# Swapping side chains on a nanobody against an HPt domain

The target is a bacterial protein containing an HPt (histidine phosphotransfer) domain. The site lies across its helices, where hydrophobic residues such as Phe18, Ile22 and Ile25 sit beside the acidic Glu21, Glu28 and Asp29, near a more polar stretch that includes His54, Thr55 and Asn62.

Target sequence: MEAINNLRSLGDEGDDTFLREIITIYLEDTPLRIADLKKSFHDGDKALFTRSAHTIKGSSANVGSSRVRSIAEQIEQRSKVEPIAGLADLIKELDQAYAEASKRLASYQV

Starting nanobody: QVQLVESGGGLVQPGRSLRLSCAASGYDFGLKYSAWYRQAPGKQRELVASIVRNDLTKYADSVKGRFTISRDNGKNTVYLQMNSLKPEDTAVYYCNVALDAYWGQGTQVTVSS

The two are predicted to dock like this:
Amino acid sequence: MEAINNLRSLGDEGDDTFLREIITIYLEDTPLRIADLKKSFHDGDKALFTRSAHTIKGSSANVGSSRVRSIAEQIEQRSKVEPIAGLADLIKELDQAYAEASKRLASYQV
Amino acid sequence: QVQLVESGGGLVQPGRSLRLSCAASGYDFGLKYSAWYRQAPGKQRELVASIVRNDLTKYADSVKGRFTISRDNGKNTVYLQMNSLKPEDTAVYYCNVALDAYWGQGTQVTVSS
């Protein structure tokens, strides 16, 4: 997608090793941030919840995971202005979006 | 609260060097990905340099051979060594971590006679 092509626009033509490392970092870290989101949801920890959503939003934009980014943005924005207890359905949608994105991105790790 | 503070900018003559620093606080994720971007007046923000774990680096063509990105994970700090500065390098420089999740406020670099 467009964001992956932007990563490839850095200096050296055909330097896919750097892009693959970015994708690897995303696929390693994002499940941890989603776990933080779910734990903070359960514990009522708004600060960690909002920060986790913010991180998922930014990293997903960078690798072109547009649906994950969009859902994470909704979670982040709503968490700032309403109780997080009401956001369970968005968290479920985020889980599904990430599962789809991770399958797509796995093809770039080869 | 995650905060990134850039420093080291200034006014310098062409051909001189500057070293930018970006100190991160409240950032729990480690510096697995860090980058420097710049934005000149009236232009879009552009990626200058990035570094990932294992010290793999990537540079914009316009700065290759002149700029070096590095990091010190013990200090949660990312550096940009800028040598052989040109007027075209004049911009506000921003540091970025966590794959574009967090941005600093920027530090001005002006290269002028």
């Amino acid at each position: 997608m467009e964001a992956i092509n932007n990563l490839r626009s850095l200096g050296d033509e055909g330097d896919d090793t750097f892009l693959r490392e970015i994708i690897t970092i995303y696929l390693e870290d994002t499940p941890l941030r989603i776990a933080d989101l779910k734990k903070s949801f359960h514990d009522g920890d708004k600060a960690l919840f909002t920060r986790s959503a913010h991180t998922i939003k930014g990293s997903s934009a960078n690798v072109g995971s547009s649906r994950v980014r969009s859902i994470a943005e909704q979670i982040e924005q709503r968490s700032k202005v309403e109780p997080i207890a009401g956001l369970a359905d968005l968290i479920k949608e985020l889980d599904q979006a990430y599962a789809e994105a991770s399958k797509r991105l796995a093809s770039y790790q080869v | 609260q995650v905060q990134l503070v850039e420093s080291g900018g200034g006014l310098v003559q062409p051909g001189r060097s500057l070293r930018l620093s970006c100190a991160a606080s409240g950032y729990d994720f480690g510096l697995k990905y860090s980058a420097w971007y710049r934005q000149a007046p009236g232009k879009q923000r552009e990626l200058v340099a990035s570094i990932v774990r294992n010290d793999l680096t990537k540079y914009a063509d316009s700065v290759k051979g002149r700029f070096t990105i590095s990091r010190d994970n013990g200090k949660n700090t990312v550096y940009l060594q800028m040598n052989s500065l040109k007027p075209e390098d004049t911009a506000v420089y921003y540091c970025n971590v966590a794959l574009d999740a967090y941005w600093g406020q920027g530090t001005q670099v002006t290269v002028s006679s």

Every structure and binding effect here is inferred by computation, not observed. Each mutant is compared with the reference, the best design so far. Swaps are always in the nanobody, whose residues are numbered sequentially rather than by an antibody scheme.

1. Is Arg53Ser better, worse or the same? In CDR2, Arg53 lies against the target's Glu21 and Ile25 and forms salt bridges with Glu21 and Glu28. Predicted binding is about the same, so the reference stays. Serine hydrogen-bonds to Glu21, which may make up for the lost charge pairing.

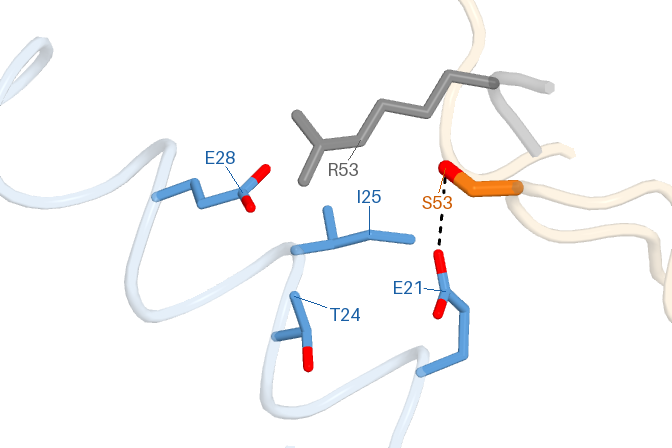
Arg53Ser near target Glu21, Ile25 and Glu28, with the old side chain gray, the new one orange and the target's residues blue. Each close-up shows one of several predicted models, with close polar atoms joined by dashes; a bond that most other predictions lack is treated as absent in the text.

2. Would you keep Lys32Asn with Val52Met? Lys32, in CDR1, rests on the target's Ile25 and pairs with Asp29, while Val52, in CDR2, nestles against Phe18, Glu21, Ile22 and Ile25. Drop them; predicted binding suffers badly. No reliable pose emerges. Losing the charge or crowding the hydrophobic patch with a longer side chain could each be responsible.

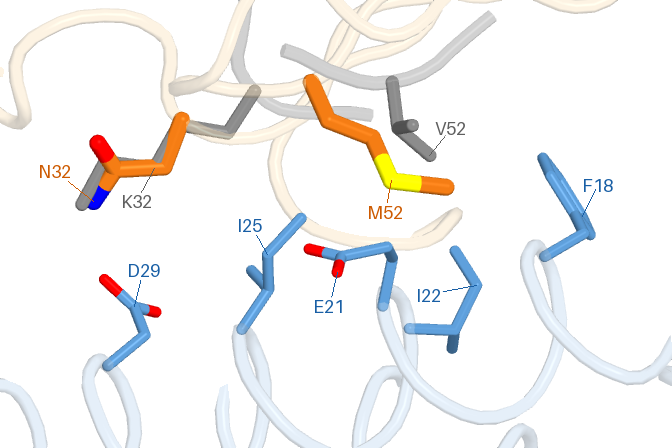
Val52Met and Lys32Asn beside target Phe18, Ile22, Ile25 and Asp29.

3. Does Asp28Ser with Arg53Trp deserve priority? Asp28, in CDR1, only grazes the target's Arg51, and Arg53 bridges to Glu21 and Glu28. No; computed binding falls steeply, and the nanobody cannot be placed with confidence. Since serine is tolerated at 53, tryptophan's bulk or the loss of Asp28 is a likelier cause than the missing arginine.

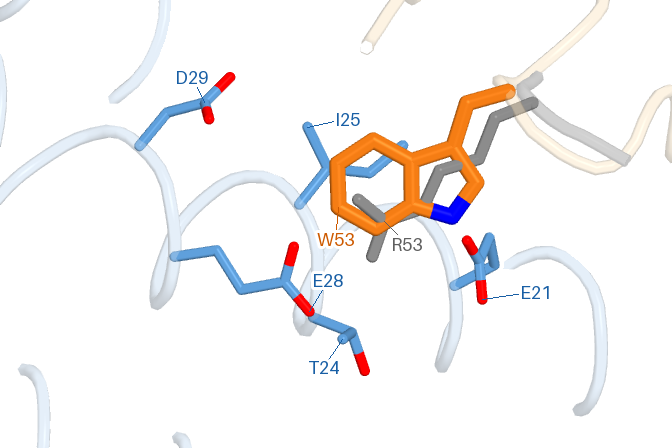
Arg53Trp laid onto the reference pose, near target Glu21, Ile25 and Glu28.

4. Any penalty from Leu99Ser with Tyr102Ser? In CDR3, Leu99 fits against the target's Ile22, Tyr26, Ser59 and Asn62, while Tyr102 leans on His54 and hydrogen-bonds to Thr55. Yes, a penalty is predicted, and the pose is uncertain. Two small polar side chains probably leave too much of this surface uncovered.

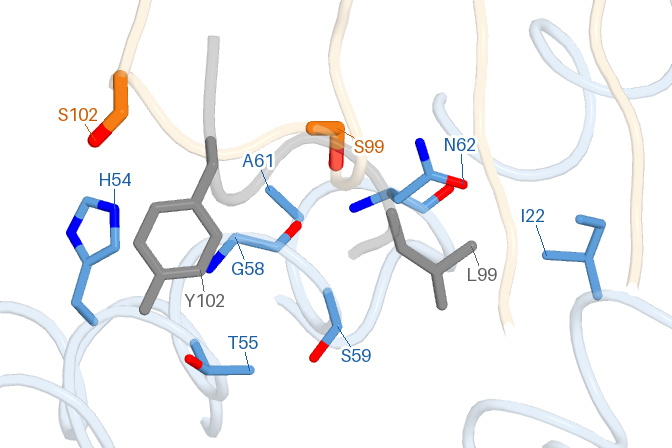
Leu99Ser and Tyr102Ser laid onto the reference pose, near target Ile22, His54, Thr55 and Asn62.

5. How does Leu99Ile alone compare? The leucine sits among the target's Ile22, Tyr26, Ser59 and Asn62. It is predicted to bind worse. Isoleucine is just as greasy but branches closer to the backbone, which may matter in this design, though there is no dependable pose to show why.

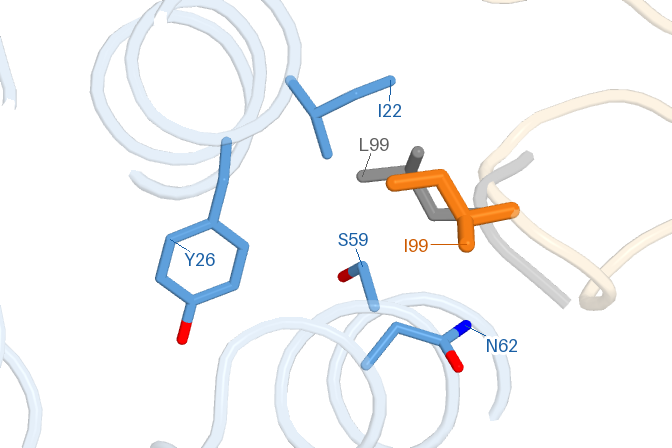
Leu99Ile beside target Ile22, Tyr26, Ser59 and Asn62.

6. Keep or drop Asp28Ser with Leu56Pro? Asp28 brushes the target's Arg51, and Leu56, in CDR2, covers Thr17 and Phe18. Drop them; modelled binding is far weaker, with no trustworthy pose. Proline could distort the loop, but Asp28Ser also appears in mutant 3 and remains a suspect.

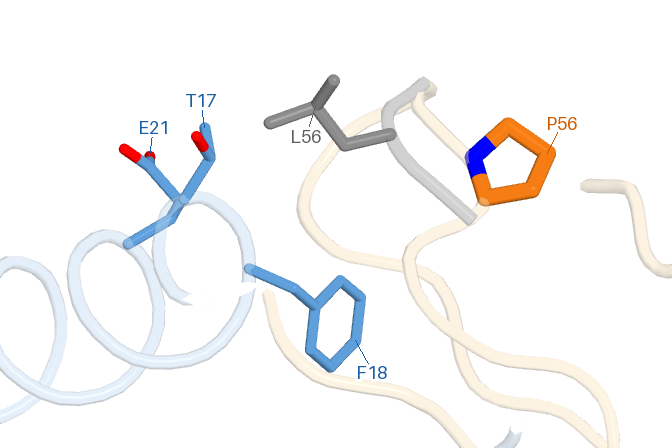
Leu56Pro laid onto the reference pose, near target Thr17, Phe18 and Glu21.

7. Should Phe29Trp with Ser50Val be a priority? Phe29, in CDR1, lies against the target's Arg33 and Arg51, and Ser50, in CDR2, hardly reaches Phe18. Yes; predicted binding rises, and this becomes the reference. Tryptophan keeps both arginines and adds Thr55, while valine settles against Phe18, although the nanobody's Val52 loses Ile22. Extra nonpolar surface at either position could explain the gain.

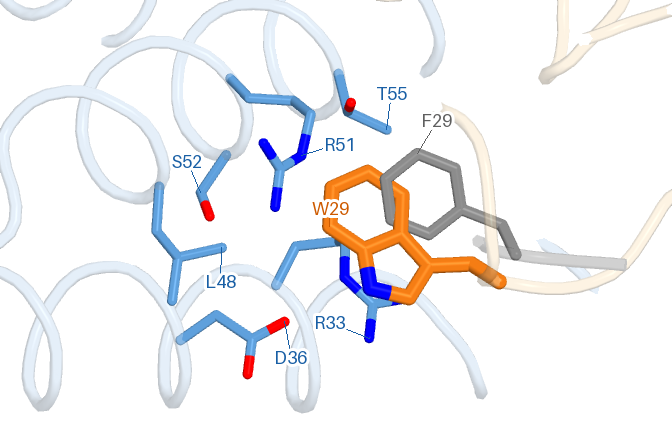
Phe29Trp among target Arg33, Leu48, Arg51 and Thr55.

8. Is there a cost to Leu99Val with Tyr102Leu? Leu99 now touches the target's Tyr26, Ser59 and Asn62, and Tyr102 holds His54 and Thr55. Yes, the prediction shows a cost. Valine only skims Gly58 and Asn62, leucine scarcely meets His54, and the nanobody's Asp100 loses its hydrogen bond to Asn62. Hydrophobicity without enough reach seems insufficient.

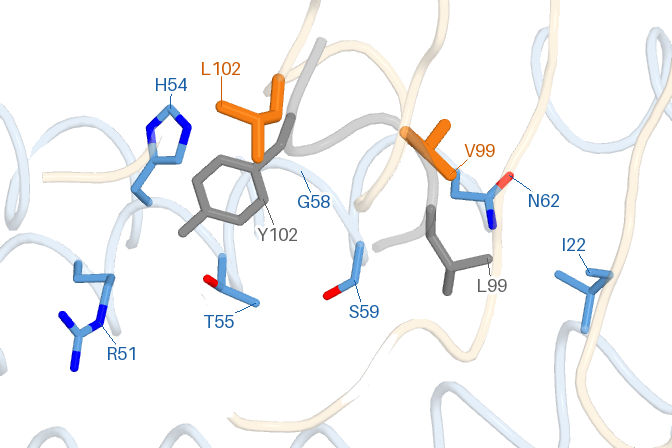
Leu99Val and Tyr102Leu near target Ile22, His54, Gly58 and Asn62.

9. Is Ala101Lys with Tyr102Asn better, worse or the same? In CDR3, Ala101 tucks against the target's Thr55 and makes a backbone hydrogen bond to His54, and Tyr102 engages the same residues. Worse, by prediction. Lysine merely brushes Asn62 and asparagine finds no lasting partner. This spot appears to prefer a small residue followed by an aromatic one.

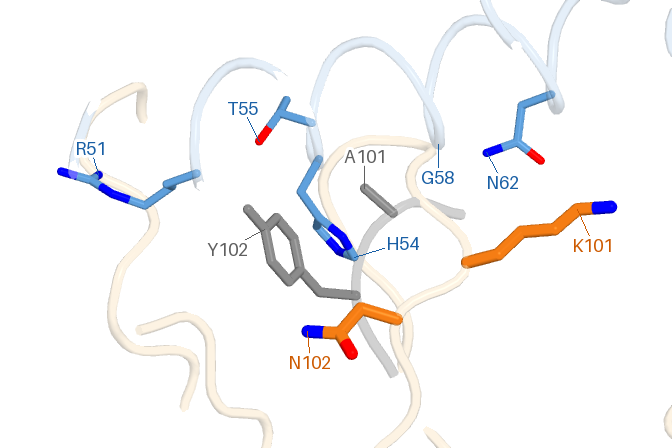
Ala101Lys and Tyr102Asn near target His54, Thr55 and Asn62.

10. Would you keep Trp29Leu with Lys58Asn? Trp29 spans the target's Arg33, Arg51 and Thr55, while Lys58, in CDR2, lies along Gly11 and Phe18. Drop them; binding is expected to suffer. Asparagine touches Leu10 and Phe18 and hydrogen-bonds to the Leu10 backbone, but leucine makes no stable contact. The lost ring is a plausible cause, though the lost charge may count too.

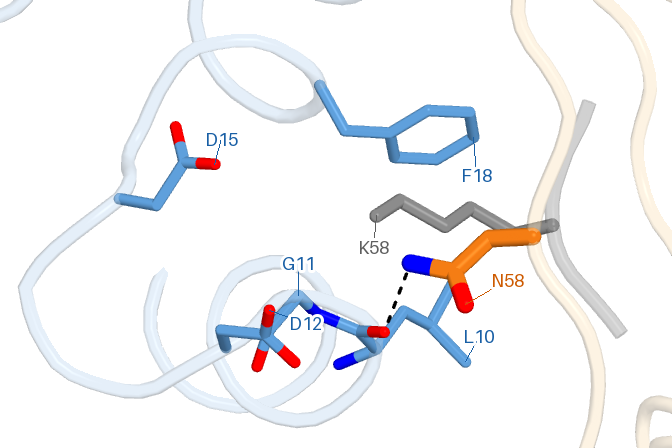
Lys58Asn beside target Leu10, Gly11, Asp15 and Phe18.

11. Is Arg53Ser worth prioritizing on the current reference? Arg53 still touches the target's Ile25 and pairs with Glu21 and Glu28. Not particularly; predicted binding is about unchanged, and the reference stands. Serine again hydrogen-bonds to Glu21, suggesting that the salt bridges are dispensable.

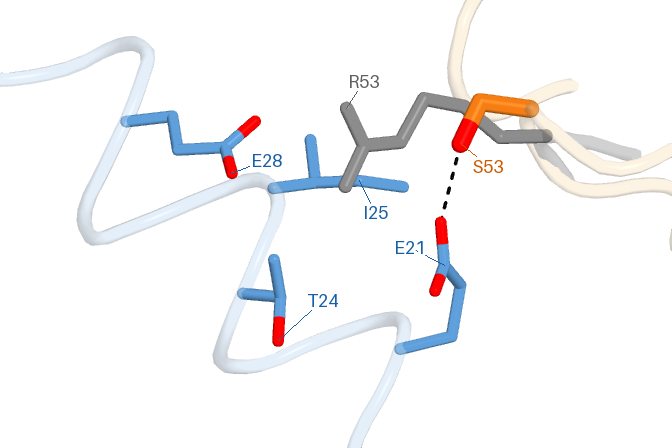
Arg53Ser beside target Glu21, Thr24, Ile25 and Glu28.

12. Any penalty when Asp100Gly joins Arg53Ser? Asp100, in CDR3, hydrogen-bonds to the target's Asn62, and Arg53 pairs with Glu21 and Glu28. None; the model gives a bonus, and both swaps carry forward. Serine bonds to Glu21 and glycine makes little contact, but the nanobody's Leu99 gains Ile25 and a backbone hydrogen bond to Asn62. Its Lys32 picks up Glu28, while Trp29 loses Arg51 and Thr55. Arg53Ser alone is neutral, so glycine probably makes the difference, perhaps by letting CDR3 reseat.

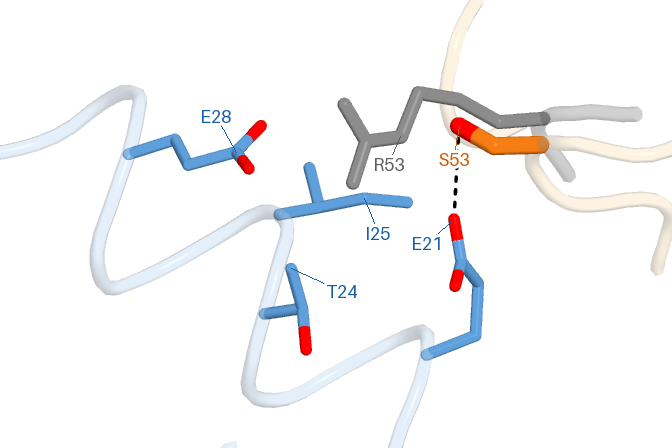
Arg53Ser with target Glu21, Ile25 and Glu28.

13. How does Ser53Ile with Leu99Phe compare? Ser53 bonds to the target's Glu21, and Leu99 contacts Ile22, Ile25, Tyr26 and Ser59, its backbone holding Asn62. Predicted binding is worse. Isoleucine touches Ile25 but gives up the hydrogen bond. Phenylalanine lies on Ile25, Asp29 and Ser59, leaving Ile22, Tyr26 and Asn62, so its ring may be too large for that niche.

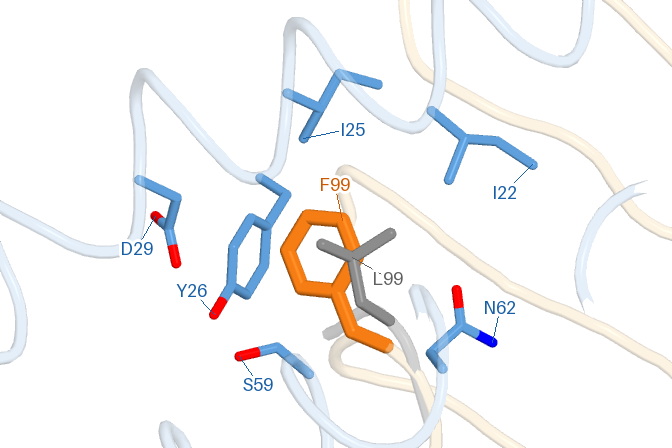
Leu99Phe among target Ile22, Ile25, Tyr26, Asp29 and Ser59.

14. Keep or drop Val50Ser with Lys58Asn? Both old residues rest on the target's Phe18, and Lys58 also reaches Leu10. Drop them; computed binding weakens. Asparagine retains those contacts and bonds to the Leu10 backbone, while serine hardly touches Phe18. Thinner hydrophobic cover may be responsible, but Lys58Asn is shared with mutant 10 and cannot be cleared.

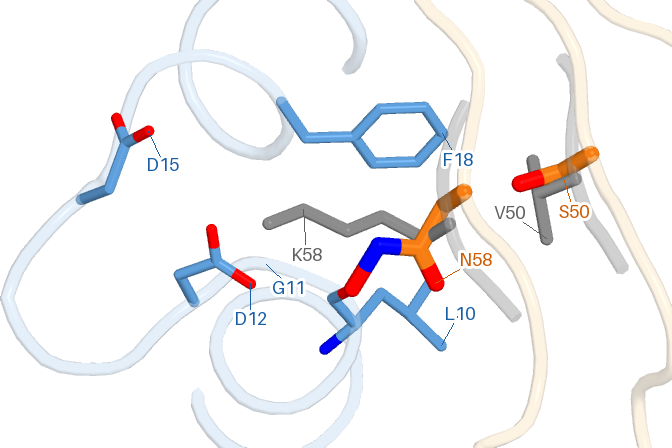
Lys58Asn and Val50Ser near target Leu10, Asp15 and Phe18.

15. Should Gly30Glu with Leu99Ile get priority? Gly30, in CDR1, has no consistent target contact, while Leu99 meets the target's Ile22, Ile25, Tyr26, Ser59 and Asn62. Yes; binding is predicted to rise, making this the reference. Isoleucine keeps the same partners and glutamate finds no steady one, so the contacts offer little explanation. Given mutant 5, either Glu30 helps indirectly or isoleucine's value depends on the surrounding swaps.

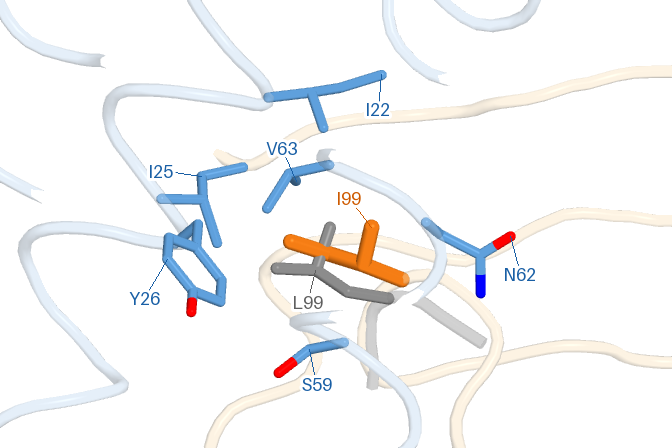
Leu99Ile beside target Ile22, Ile25, Tyr26, Ser59 and Asn62.

16. Does Tyr102Trp carry a penalty? Tyr102 lies on the target's His54 and Thr55 and hydrogen-bonds to the latter. No, it brings a predicted bonus and is carried forward. Tryptophan keeps His54 and the hydrogen bond while reaching Arg51, so a broader ring that still donates a hydrogen bond seems to suit this surface. CDR1 also adjusts: its Tyr27 gains the target's Leu48 and Thr55, and its Asp28 backbone bonds to Arg33. The nanobody's Lys32 loses Asp29, and its Val50 loses Phe18.

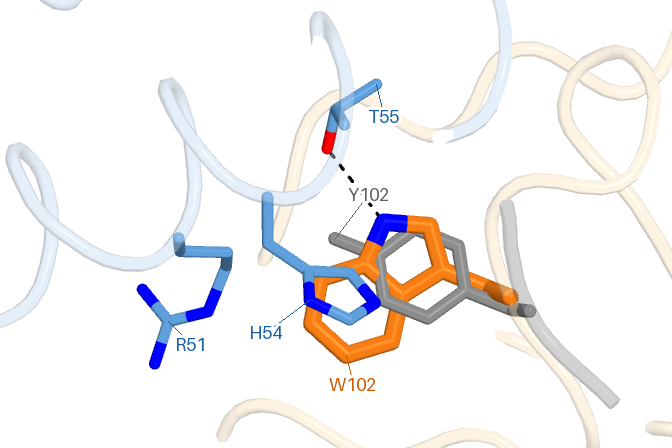
Tyr102Trp beside target Arg51, His54 and Thr55.

17. Is Glu30Ile with Ser53Asp better, worse or the same? Glu30 now lies against the target's Ile25 and Asp29, and Ser53 bonds to Glu21. Worse, in the model. Isoleucine holds no steady contact, and aspartate puts a negative charge close to Glu21. Repulsion is a likely contributor, though the two swaps are not tested separately.

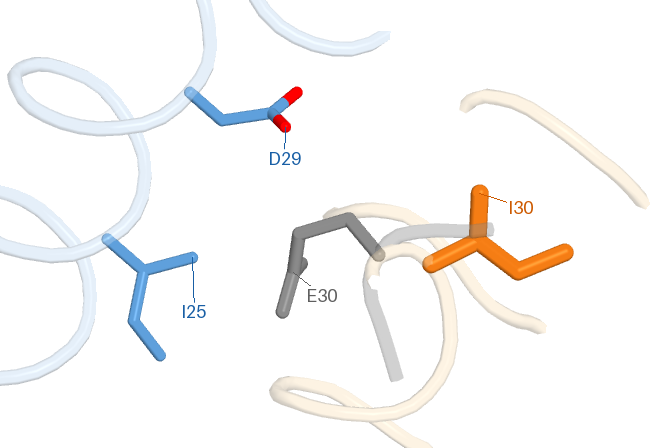
Glu30Ile near target Ile25 and Asp29.

The best design overall is mutant 16, carrying Phe29Trp, Gly30Glu, Ser50Val, Arg53Ser, Leu99Ile, Asp100Gly and Tyr102Trp. It is predicted to bind far better than the starting nanobody, with a confidently modelled interface.

Final sequence: QVQLVESGGGLVQPGRSLRLSCAASGYDWELKYSAWYRQAPGKQRELVAVIVSNDLTKYADSVKGRFTISRDNGKNTVYLQMNSLKPEDTAVYYCNVAIGAWWGQGTQVTVSS

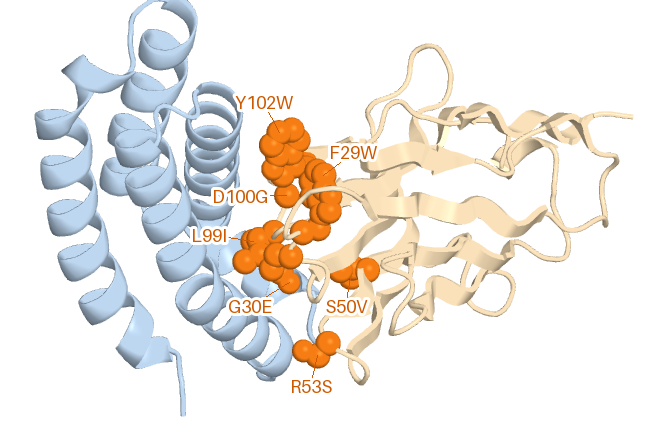
The final complex, with the target pale blue, the nanobody pale orange and the side chains that differ from the start as orange spheres.

So what does this target want? The predictions favor well-fitted hydrophobic cover over its Phe18, Ile22, Ile25 and Tyr26, supplied by the nanobody's Tyr33, Val52, Leu56 and Ile99. Position 99 does best with leucine or isoleucine, depending on its surroundings. Against the target's Arg51, His54 and Thr55, they favor a flexible Gly100, a small Ala101 and a large hydrogen-bonding aromatic at 102, supported by Tyr27.

Around the edges, the nanobody's Lys32 pairs with the target's Glu28, its Asp28 with Arg33, and its Lys58 holds the Leu10 backbone and Phe18. Position 53 suits a hydrogen-bond donor facing Glu21. Trp29 and Val50 arrive with a predicted gain, but neither is a main contact in the final model.

The predictions argue against shrinking 99 or 102, adding bulk at 52, 99 or 101, putting proline at 56, removing Asp28 or the lysines at 32 and 58, and placing an acid or a bulky hydrophobe at 53. These warnings come from paired swaps, so each one is tentative.